Interviewer: How does a small helical protein grip a surface where exposed hydrophobic side chains mingle with charged ones? That is the problem posed by this site on a formyl transferase domain protein from Flavobacteriales.

The target is: MTIHLIAHSFDYIGKRTRYIPRLGWLGYHPSLLPRHRGRSAIEWAIKMHDAITGGTVFWLNAGIDRGDIAYQDWCFIPPEYYLNPKERATDLWRDELLPMGLKLFETAFKDILNGVIKRTPQDKRFSTFEPDTNVKDIYKPDLLMLEQFAGEST

The starting minibinder is: MSKDKFTQEDVEELMKEFRKAVKKFSDNPDDDNKDDLFEELIKDGQKRFDKISKNNKNSEEGKEILDMMFEALFQFLEEQADFLEDS

This is the structural model for those sequences.
């Protein structure tokens, strides 16, 4: 399914590798950037017992989820989600963060037409990056790991 | 219909179609025809934009906005597919 969708949509979806629009490309990340940059961001927000999470529409650049913020919104993480972060990340995406992102993109595209689209640099002091939870040999977490991710050693 | 420029209402109508596509994909995760359905929806969106922009003096800007919108839609479809594969 994913392979078929990507293959059939390549002419539209690959354009960001071929040219850059005058304003740039917008992306969506399902976290409150700069918090939880990178993969598995919804699961990490739940695993770390964040009280809220959200979605961020941002300008793509060479960094991983580091571009300027255009729009952000937030939602609560129900405390019962903490018991099963992986399954509940899928629920939170479907029920909150996917519709939120479509709403934020609609706002962004309207603002582009009106010439008022936003660009707010991310505050790097609050940036975090956690490892992908779908990698078989996940790096063990501890206090040293948190310091390591705050500095981002990639 | 007006052909002067790509408008707020045009964005709203295209976003309405994107929401329908995403919802249909989400509601029918096992549908073997999903790739064909999404391709058809993308083509219909492009056709609608081309019709609106045919006489539009800002067609280059409008085309860039449409490209940005479809790239954003692909991002959502890619993320949705990843969650379905993991579940």
């Amino acid at each position: 399914m994913t392979i078929h969708l990507i293959a059939h949509s390549f002419d539209y979806i690959g354009k960001r590798t071929r040219y850059i629009p005058r304003l740039g490309w917008l992306g969506y990340h399902p976290s409150l950037l700069p918090r939880h940059r990178g993969r598995s961001a919804i699961e990490w927000a739940i695993k770390m017992h964040d009280a809220i999470t959200g979605g961020t529409v941002f300008w793509l650049n060479a960094g991983i989820d580091r571009g300027d913020i255009a729009y952000q919104d937030w939602c609560f993480i129900p405390p019962e989600y903490y018991l099963n972060p992986k399954e509940r990340a899928t629920d939170l995406w479907r029920d909150e963060l996917l519709p939120m992102g479509l709403k934020l993109f609609e706002t962004a595209f309207k603002d582009i037409l009106n010439g008022v689209i936003k660009r707010t640099p991310q505050d790097k002091r609050f940036s975090t990056f956690e490892p992908d939870t779908n990698v078989k040999d996940i790096y063990k977490p501890d206090l040293l790991m948190l310091e390591q991710f705050a500095g981002e050693s990639t | 219909m007006s052909k002067d420029k790509f408008t707020q209402e045009d964005v709203e109508e295209l976003m309405k179609e994107f929401r329908k596509a995403v919802k249909k994909f989400s509601d029918n995760p096992d549908d073997d025809n999903k790739d064909d359905l999404f391709e058809e929806l993308i083509k219909d969106g492009q056709k609608r934009f081309d019709k609106i922009s045919k006489n539009n003096k800002n067609s280059e800007e409008g085309k860039e906005i449409l490209d940005m919108m479809f790239e954003a839609l692909f991002q959502f479809l890619e993320e949705q597919a990843d969650f379905l594969e993991d579940s």

Designer: It must cover the oily groups without stranding the charges. Here binder helices 1 and 3 lie against the target's helical surface from W93 to L113, and helix 3 also meets loops around Y12 and W25. All these structures and outcomes are computed, and none is measured in an assay.

Interviewer: Take V11I/S87N. The binder's V11 rests on target F109 and L113, while S87 has no lasting partner.

Designer: Predicted affinity is about level, so the start remains the current lead. Isoleucine also reaches target K110, and asparagine grazes K86 and T90, apparently adding little.

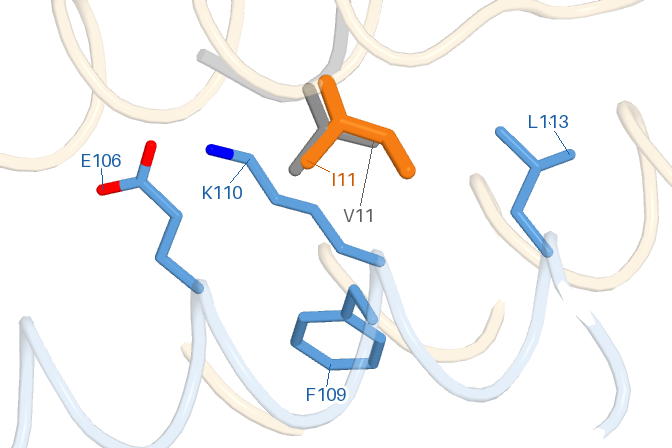
V11I beside target F109, K110 and L113, with the old side chain gray, the new one orange and target residues blue. Only one of the repeated predictions is pictured each time, with dashes for its possible hydrogen bonds; the description keeps to bonds found in a majority of the models.

Interviewer: What about F6H/M68Y/F76M/F83L? In the target, F6 touches L113, M68 sits among P21, W25, L26, W59 and F109, F76 spans Y28, W93 and nearby helical residues, and F83 covers I42, A89, T90 and W93.

Designer: Predicted affinity falls sharply, and the set is dropped. The binder shifts. Histidine loses target L113, methionine loses W93 and L98, and leucine keeps only W93. Tyrosine hydrogen-bonds to the target backbone at G24 and L26, but its bulk may displace the helix. No single mutation can be blamed.

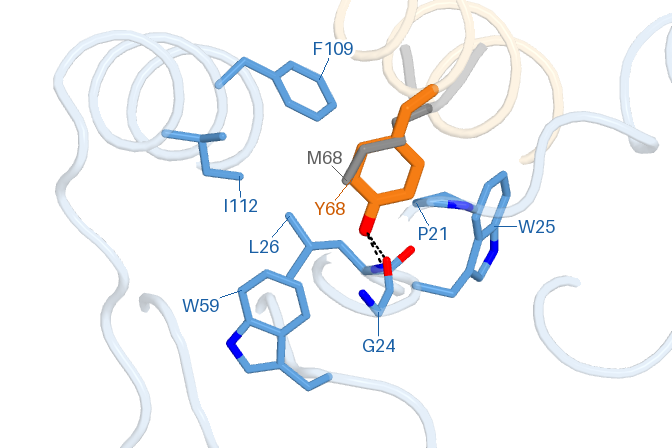
M68Y with target P21, G24, W25 and L26.

Interviewer: And Q8E/E12K/F70Y/A72K? Q8 hydrogen-bonds to target N114 and the K110 backbone, E12 forms a salt bridge with K110, F70 touches Y12, and A72 faces F105 and F109.

Designer: The start stays ahead, because predicted affinity falls. Glutamate loses the backbone bond, tyrosine keeps its partner, and binder K12 puts like charge beside target K110. Binder K72 bonds to the target's L26 backbone, but bringing charge into that hydrophobic patch is probably costly.

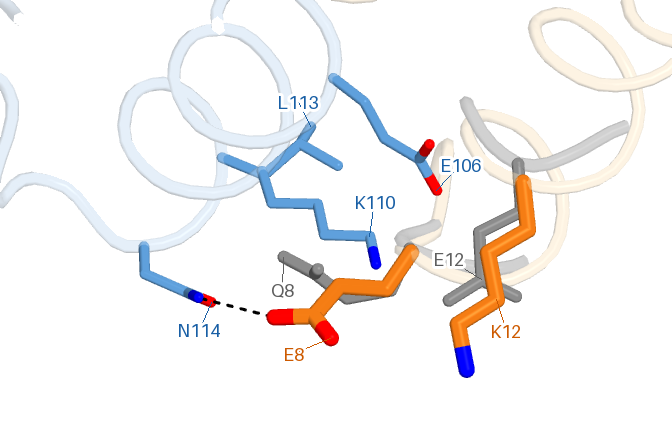
Q8E/E12K near target E106, K110 and N114.

Interviewer: Consider E12Q/E61P/Q75H/F83W. E12 pairs with target K110, E61 grazes R22 and I112, Q75 bonds to the Y28 backbone, and F83 lies by W93.

Designer: There is no real change in predicted affinity, and none is kept. Tryptophan covers the same patch as phenylalanine. The salt bridge and backbone bond both go, suggesting that neither is essential.

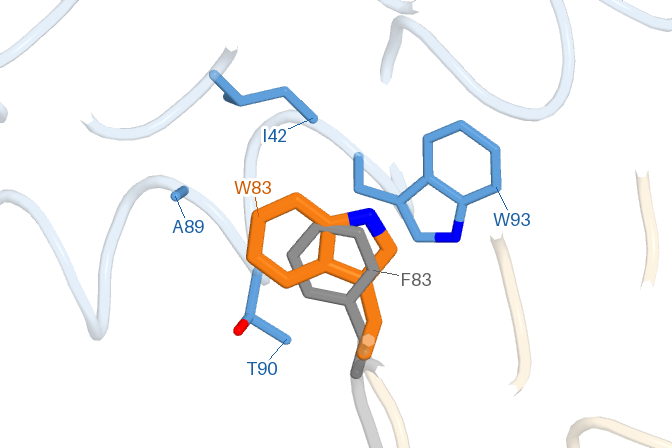
F83W against target I42, A89, T90 and W93.

Interviewer: How about M68I/E71H/E78K/Q80E? M68 nestles by target W25, E71 touches W25 and pairs with R16, E78 is free, and Q80 hydrogen-bonds to W93.

Designer: Predicted affinity holds steady, as does the current lead. Isoleucine trades target W59 and F109 for L23, histidine keeps W25 without the salt bridge, and binder E80 retains the W93 bond. Gains and losses may cancel.

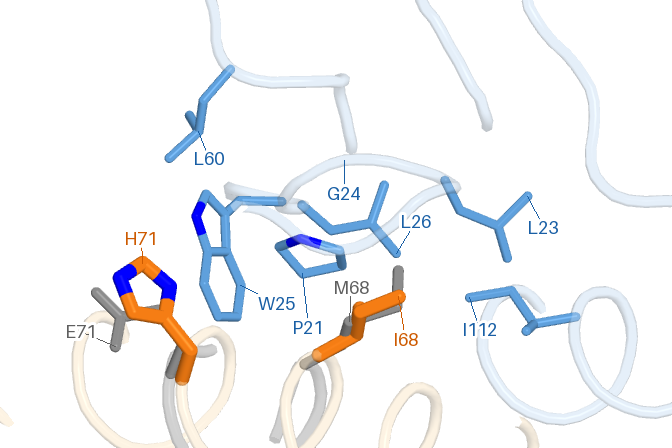
M68I/E71H near target P21, L23, W25 and L26.

Interviewer: Then E39N/E71H/E79D? These binder glutamates touch target H8, R16 and W25, and W93, respectively.

Designer: They give similar predicted affinity and are set aside. The shorter side chains at binder positions 39 and 79 lose contact, while histidine lies against target I13 and W25. The lost contacts seem peripheral.

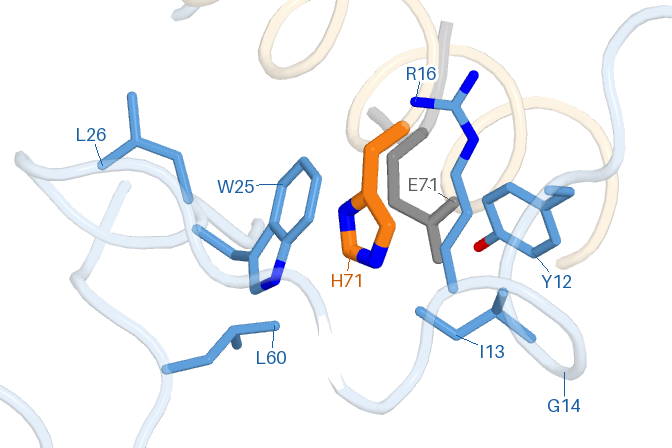
E71H with target I13, R16 and W25.

Interviewer: What of E12F/D36N/F70Y/F83H? E12 pairs with target K110, D36 has no partner, F70 meets Y12, and F83 covers the patch by W93.

Designer: Predicted affinity hardly moves, so the start stands. Binder F12 only brushes target E106, tyrosine loses Y12, and histidine retains just W93. Full coverage by binder residue 83 therefore looks optional.

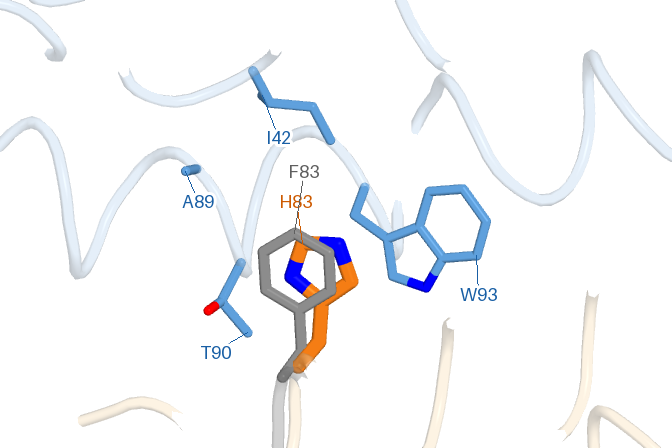
F83H beside target I42, A89, T90 and W93.

Interviewer: Now Q8E/V11I/E39N/S59D. Q8 bonds to target K110 and N114, V11 touches F109 and L113, E39 meets H8, and S59 sits in a loop without a partner.

Designer: Predicted affinity rises, making this the current lead. Glutamate keeps the bond to target N114 and may suit the positive K110, which isoleucine now touches too. Asparagine grazes target Y12, and aspartate contacts nothing. Binder I65 also gains target F109. V11I and E39N each appeared in a level design, so the combination may be what matters.

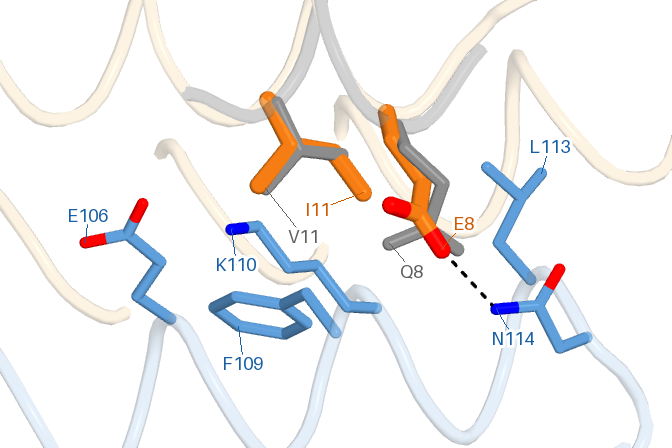
V11I/Q8E beside target F109, K110, L113 and N114.

Interviewer: From there, R19T/Q80E? R19 touches target L102 and forms a salt bridge with E106, and Q80 bonds to W93.

Designer: The current lead stays, with predicted affinity essentially unchanged. The binder shifts, threonine still touches target L102, and glutamate keeps the W93 bond. The lost salt bridge may have been worth little, since water competes for surface charges.

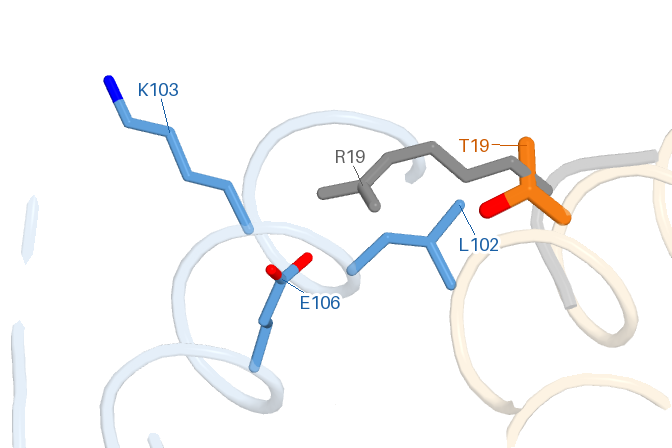
R19T near target L102, K103 and E106.

Interviewer: And I42M/K43E/A72M/E79R? The binder's I42 touches target Y12, K43 is free, A72 faces F105 and F109, and E79 meets W93.

Designer: Predicted affinity is flat, and they are left behind. Both methionines keep their partners as the binder shifts, and arginine bonds to the target's Y28 backbone. Binder position 72 seems able to accommodate a flexible nonpolar chain.

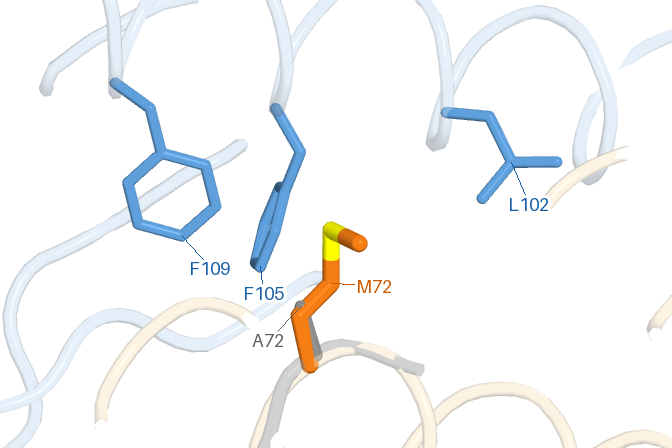
A72M with target L102, F105 and F109.

Interviewer: Take K63Q/I65L/M68I. K63 lies near the like-charged target R16, I65 touches F109, I112 and L113, and M68 sits in the patch around W25 and L26.

Designer: Up goes predicted affinity, and all three join the current lead. Glutamine removes the like-charge approach, leucine keeps the same partners, and isoleucine meets target P21, L23, W25 and L26. The binder resettles, with its M15 reaching target F109 and its F18 reaching L102. Less repulsion and a better fit could both contribute, though M68I brought no gain in its earlier combination.

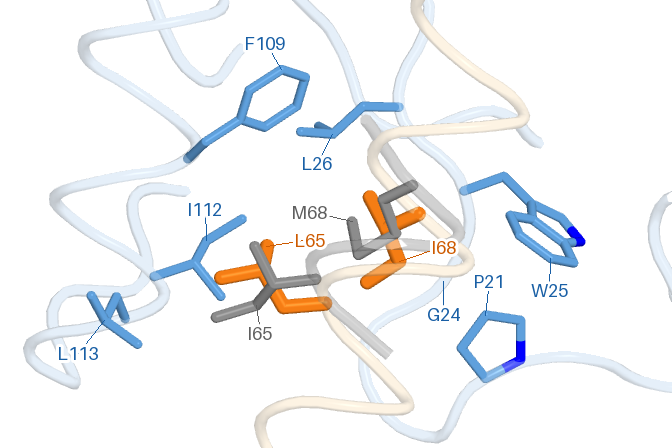
M68I/I65L with target P21, W25, L26, F109 and L113.

Interviewer: What about E64I/E71L/A72I/D86N? E64 bonds to the target's R22 and L23 backbone and pairs with R22. E71 touches W25, A72 meets L26, F105 and F109, and D86 bonds to R39 and N134.

Designer: Predicted affinity falls, so these are discarded. The binder moves, and the polar bonds from its positions 64 and 86 vanish. Leucine turns to target Y12 and I13, and binder I72 swaps L26 for L5. A rigid, branched side chain at 72 may disturb the seating, but nothing isolates it.

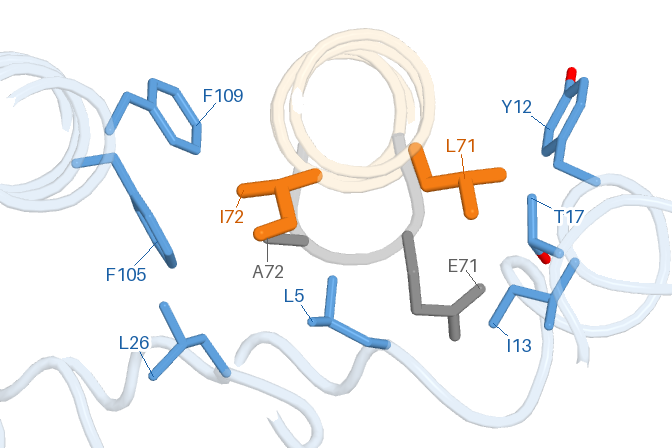
E71L/A72I among target L5, Y12, I13, F105 and F109.

Interviewer: How does F6L/F70K fare? F6 rests on target L113, and F70 now only skims I13.

Designer: This pair becomes part of the current lead, as predicted affinity rises. Leucine keeps target L113, and lysine lies along Y12 and I13. Binder F74, Q75 and E78 also engage that tyrosine. Lysine's hydrocarbon stem can cover a ring while its charge stays in water, which may suit this edge, though either mutation could be responsible.

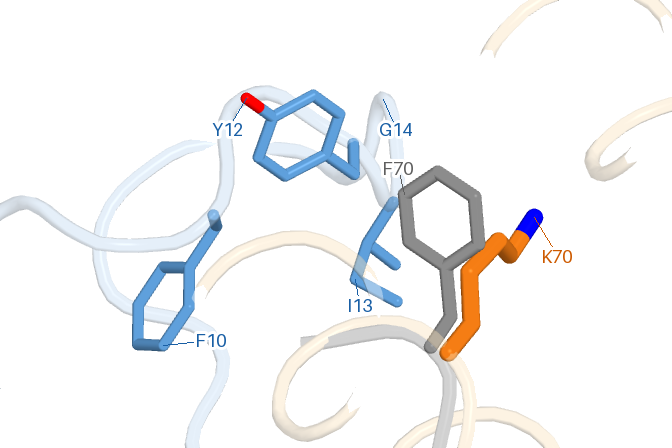
F70K beside target F10, Y12 and I13.

Interviewer: Then D31S/E71H/E78I? D31 has no partner, E71 touches target W25, and E78 hydrogen-bonds to Y12.

Designer: With predicted affinity about equal, nothing carries forward. Histidine adds target F10, while isoleucine gives up the hydrogen bond and merely grazes F10, possibly an even trade.

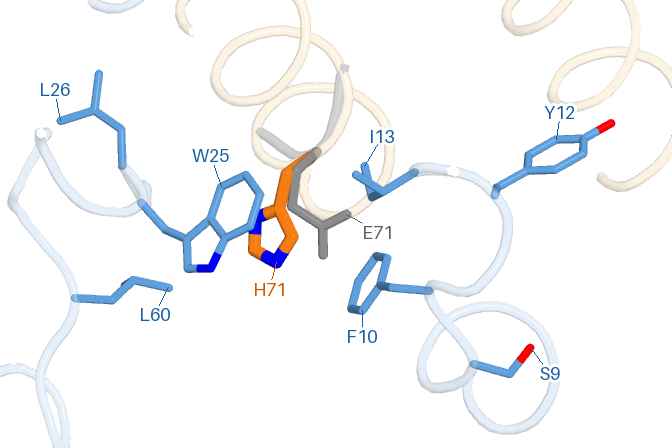
E71H near target F10, Y12 and W25.

Interviewer: And E12Q/R19K/F74E/D86G? E12 and R19 pair with target K110 and E106, F74 touches Y12, and D86 now just brushes R39, K86 and N134.

Designer: Predicted affinity neither rises nor falls appreciably, and the current lead stands. Lysine preserves the bridge to target E106, but the one to K110 goes. Binder residues 42, 70 and 74 all lose target Y12, so those contacts alone probably don't explain the earlier gain.

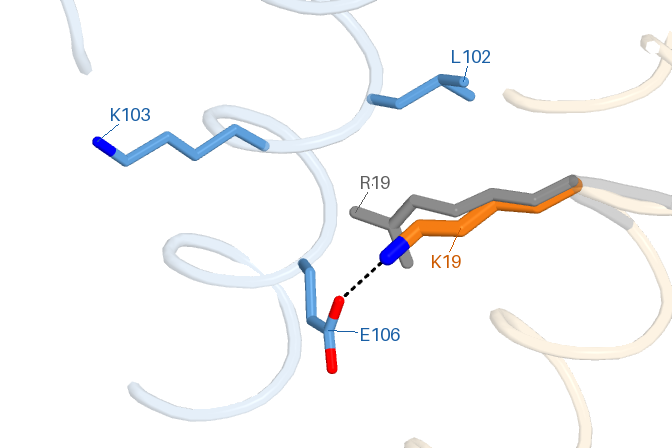
R19K with target L102, K103 and E106.

Interviewer: Consider S2G/D67A/E71H/E78K. S2 is free, D67 touches target I13 and W25 and bonds to Y19, E71 meets W25, and E78 bonds to Y12.

Designer: Much the same predicted affinity results, and the set isn't kept. Both hydrogen bonds disappear, but alanine still touches target Y19 and W25, and histidine adds A7 and F10. Nonpolar contact may compensate.

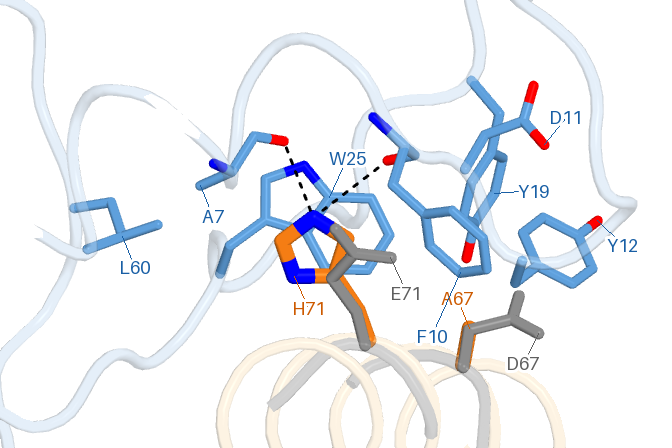
E71H/D67A among target A7, F10, Y19 and W25.

Interviewer: What of Q46S/E64L/F76M/D86A? Q46 grazes target Y12, E64 grips R22, F76 spans Y28, W93, L98, L102 and F105, and D86 has only glancing contacts.

Designer: Predicted affinity stays close to that of the current lead, which remains. Methionine keeps all of phenylalanine's partners and adds target G101, while leucine loses the R22 bonds. So F76M, or losing the polar bonds at binder positions 64 and 86, seems an insufficient explanation for the earlier falls.

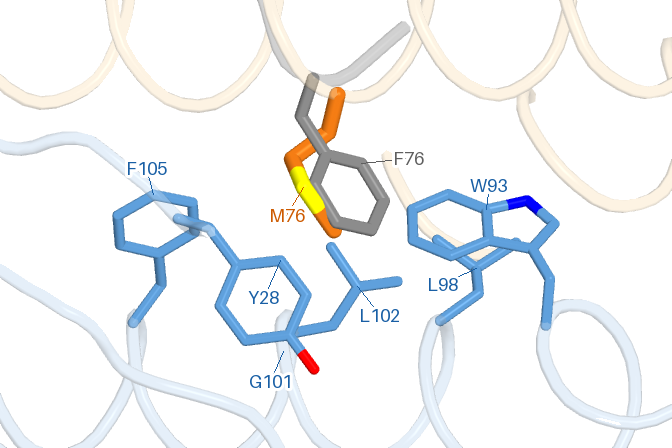
F76M among target Y28, W93, L98, L102 and F105.

Interviewer: And E71H/L84Y? E71 rests on target W25, and L84 has no regular contact.

Designer: Neither is adopted, since predicted affinity is again level. Histidine keeps target W25 and tyrosine only skims T90, W93 and R94, so probably little new surface is buried.

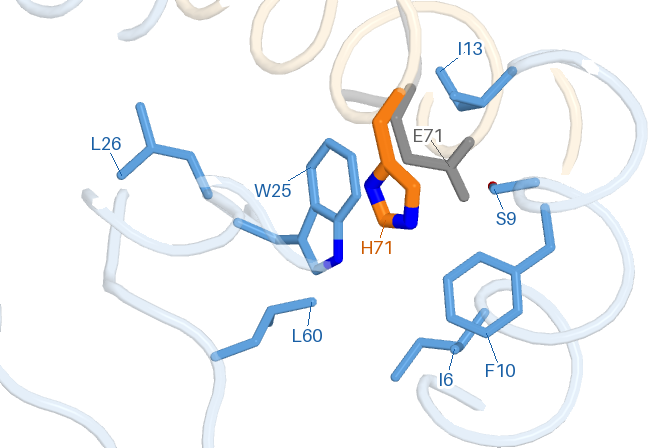
E71H near target F10, I13 and W25.

Interviewer: Which design comes out best overall?

Designer: The one carrying F6L/Q8E/V11I/E39N/S59D/K63Q/I65L/M68I/F70K. Its predicted affinity is far above the start's, and its interface is modelled with confidence.

Its sequence is: MSKDKLTEEDIEELMKEFRKAVKKFSDNPDDDNKDDLFNELIKDGQKRFDKISKNNKNDEEGQELLDIMKEALFQFLEEQADFLEDS

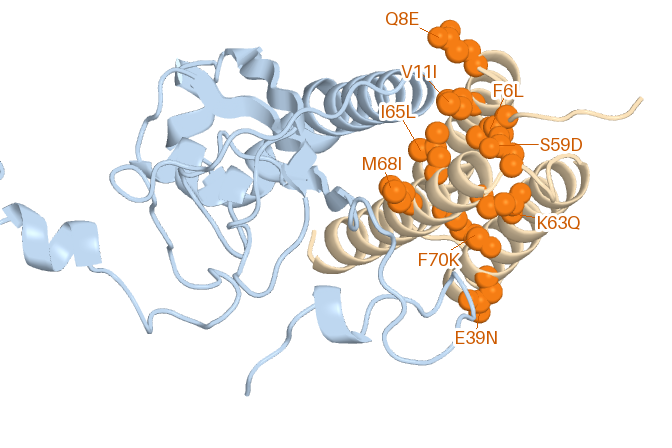
The final complex, with the target pale blue, the binder pale orange and side chains that differ from the start as orange spheres.

Interviewer: So what does this target want from a binder?

Designer: The predictions favor a continuous hydrophobic face. That means aliphatic side chains at binder positions 6, 11, 15 and 65 against the target's F109 and L113 patch, and isoleucine at 68 by P21, L23 and L26. Position 72 suits alanine or flexible methionine against target F105 and F109. Position 76 takes phenylalanine or methionine between target W93 and F105, and 83 accepts several rings by W93.

At the binder's rim, the favored combination has glutamate at 8, neutral glutamine at 63 and lysine at 70, although each arrived with other mutations. Individual salt bridges appear replaceable, and histidine at 71 brings no evident gain. The predictions caution against tyrosine at 68, lysine or isoleucine at 72, and positive charge at 12 facing target K110, though each was seen only alongside other changes.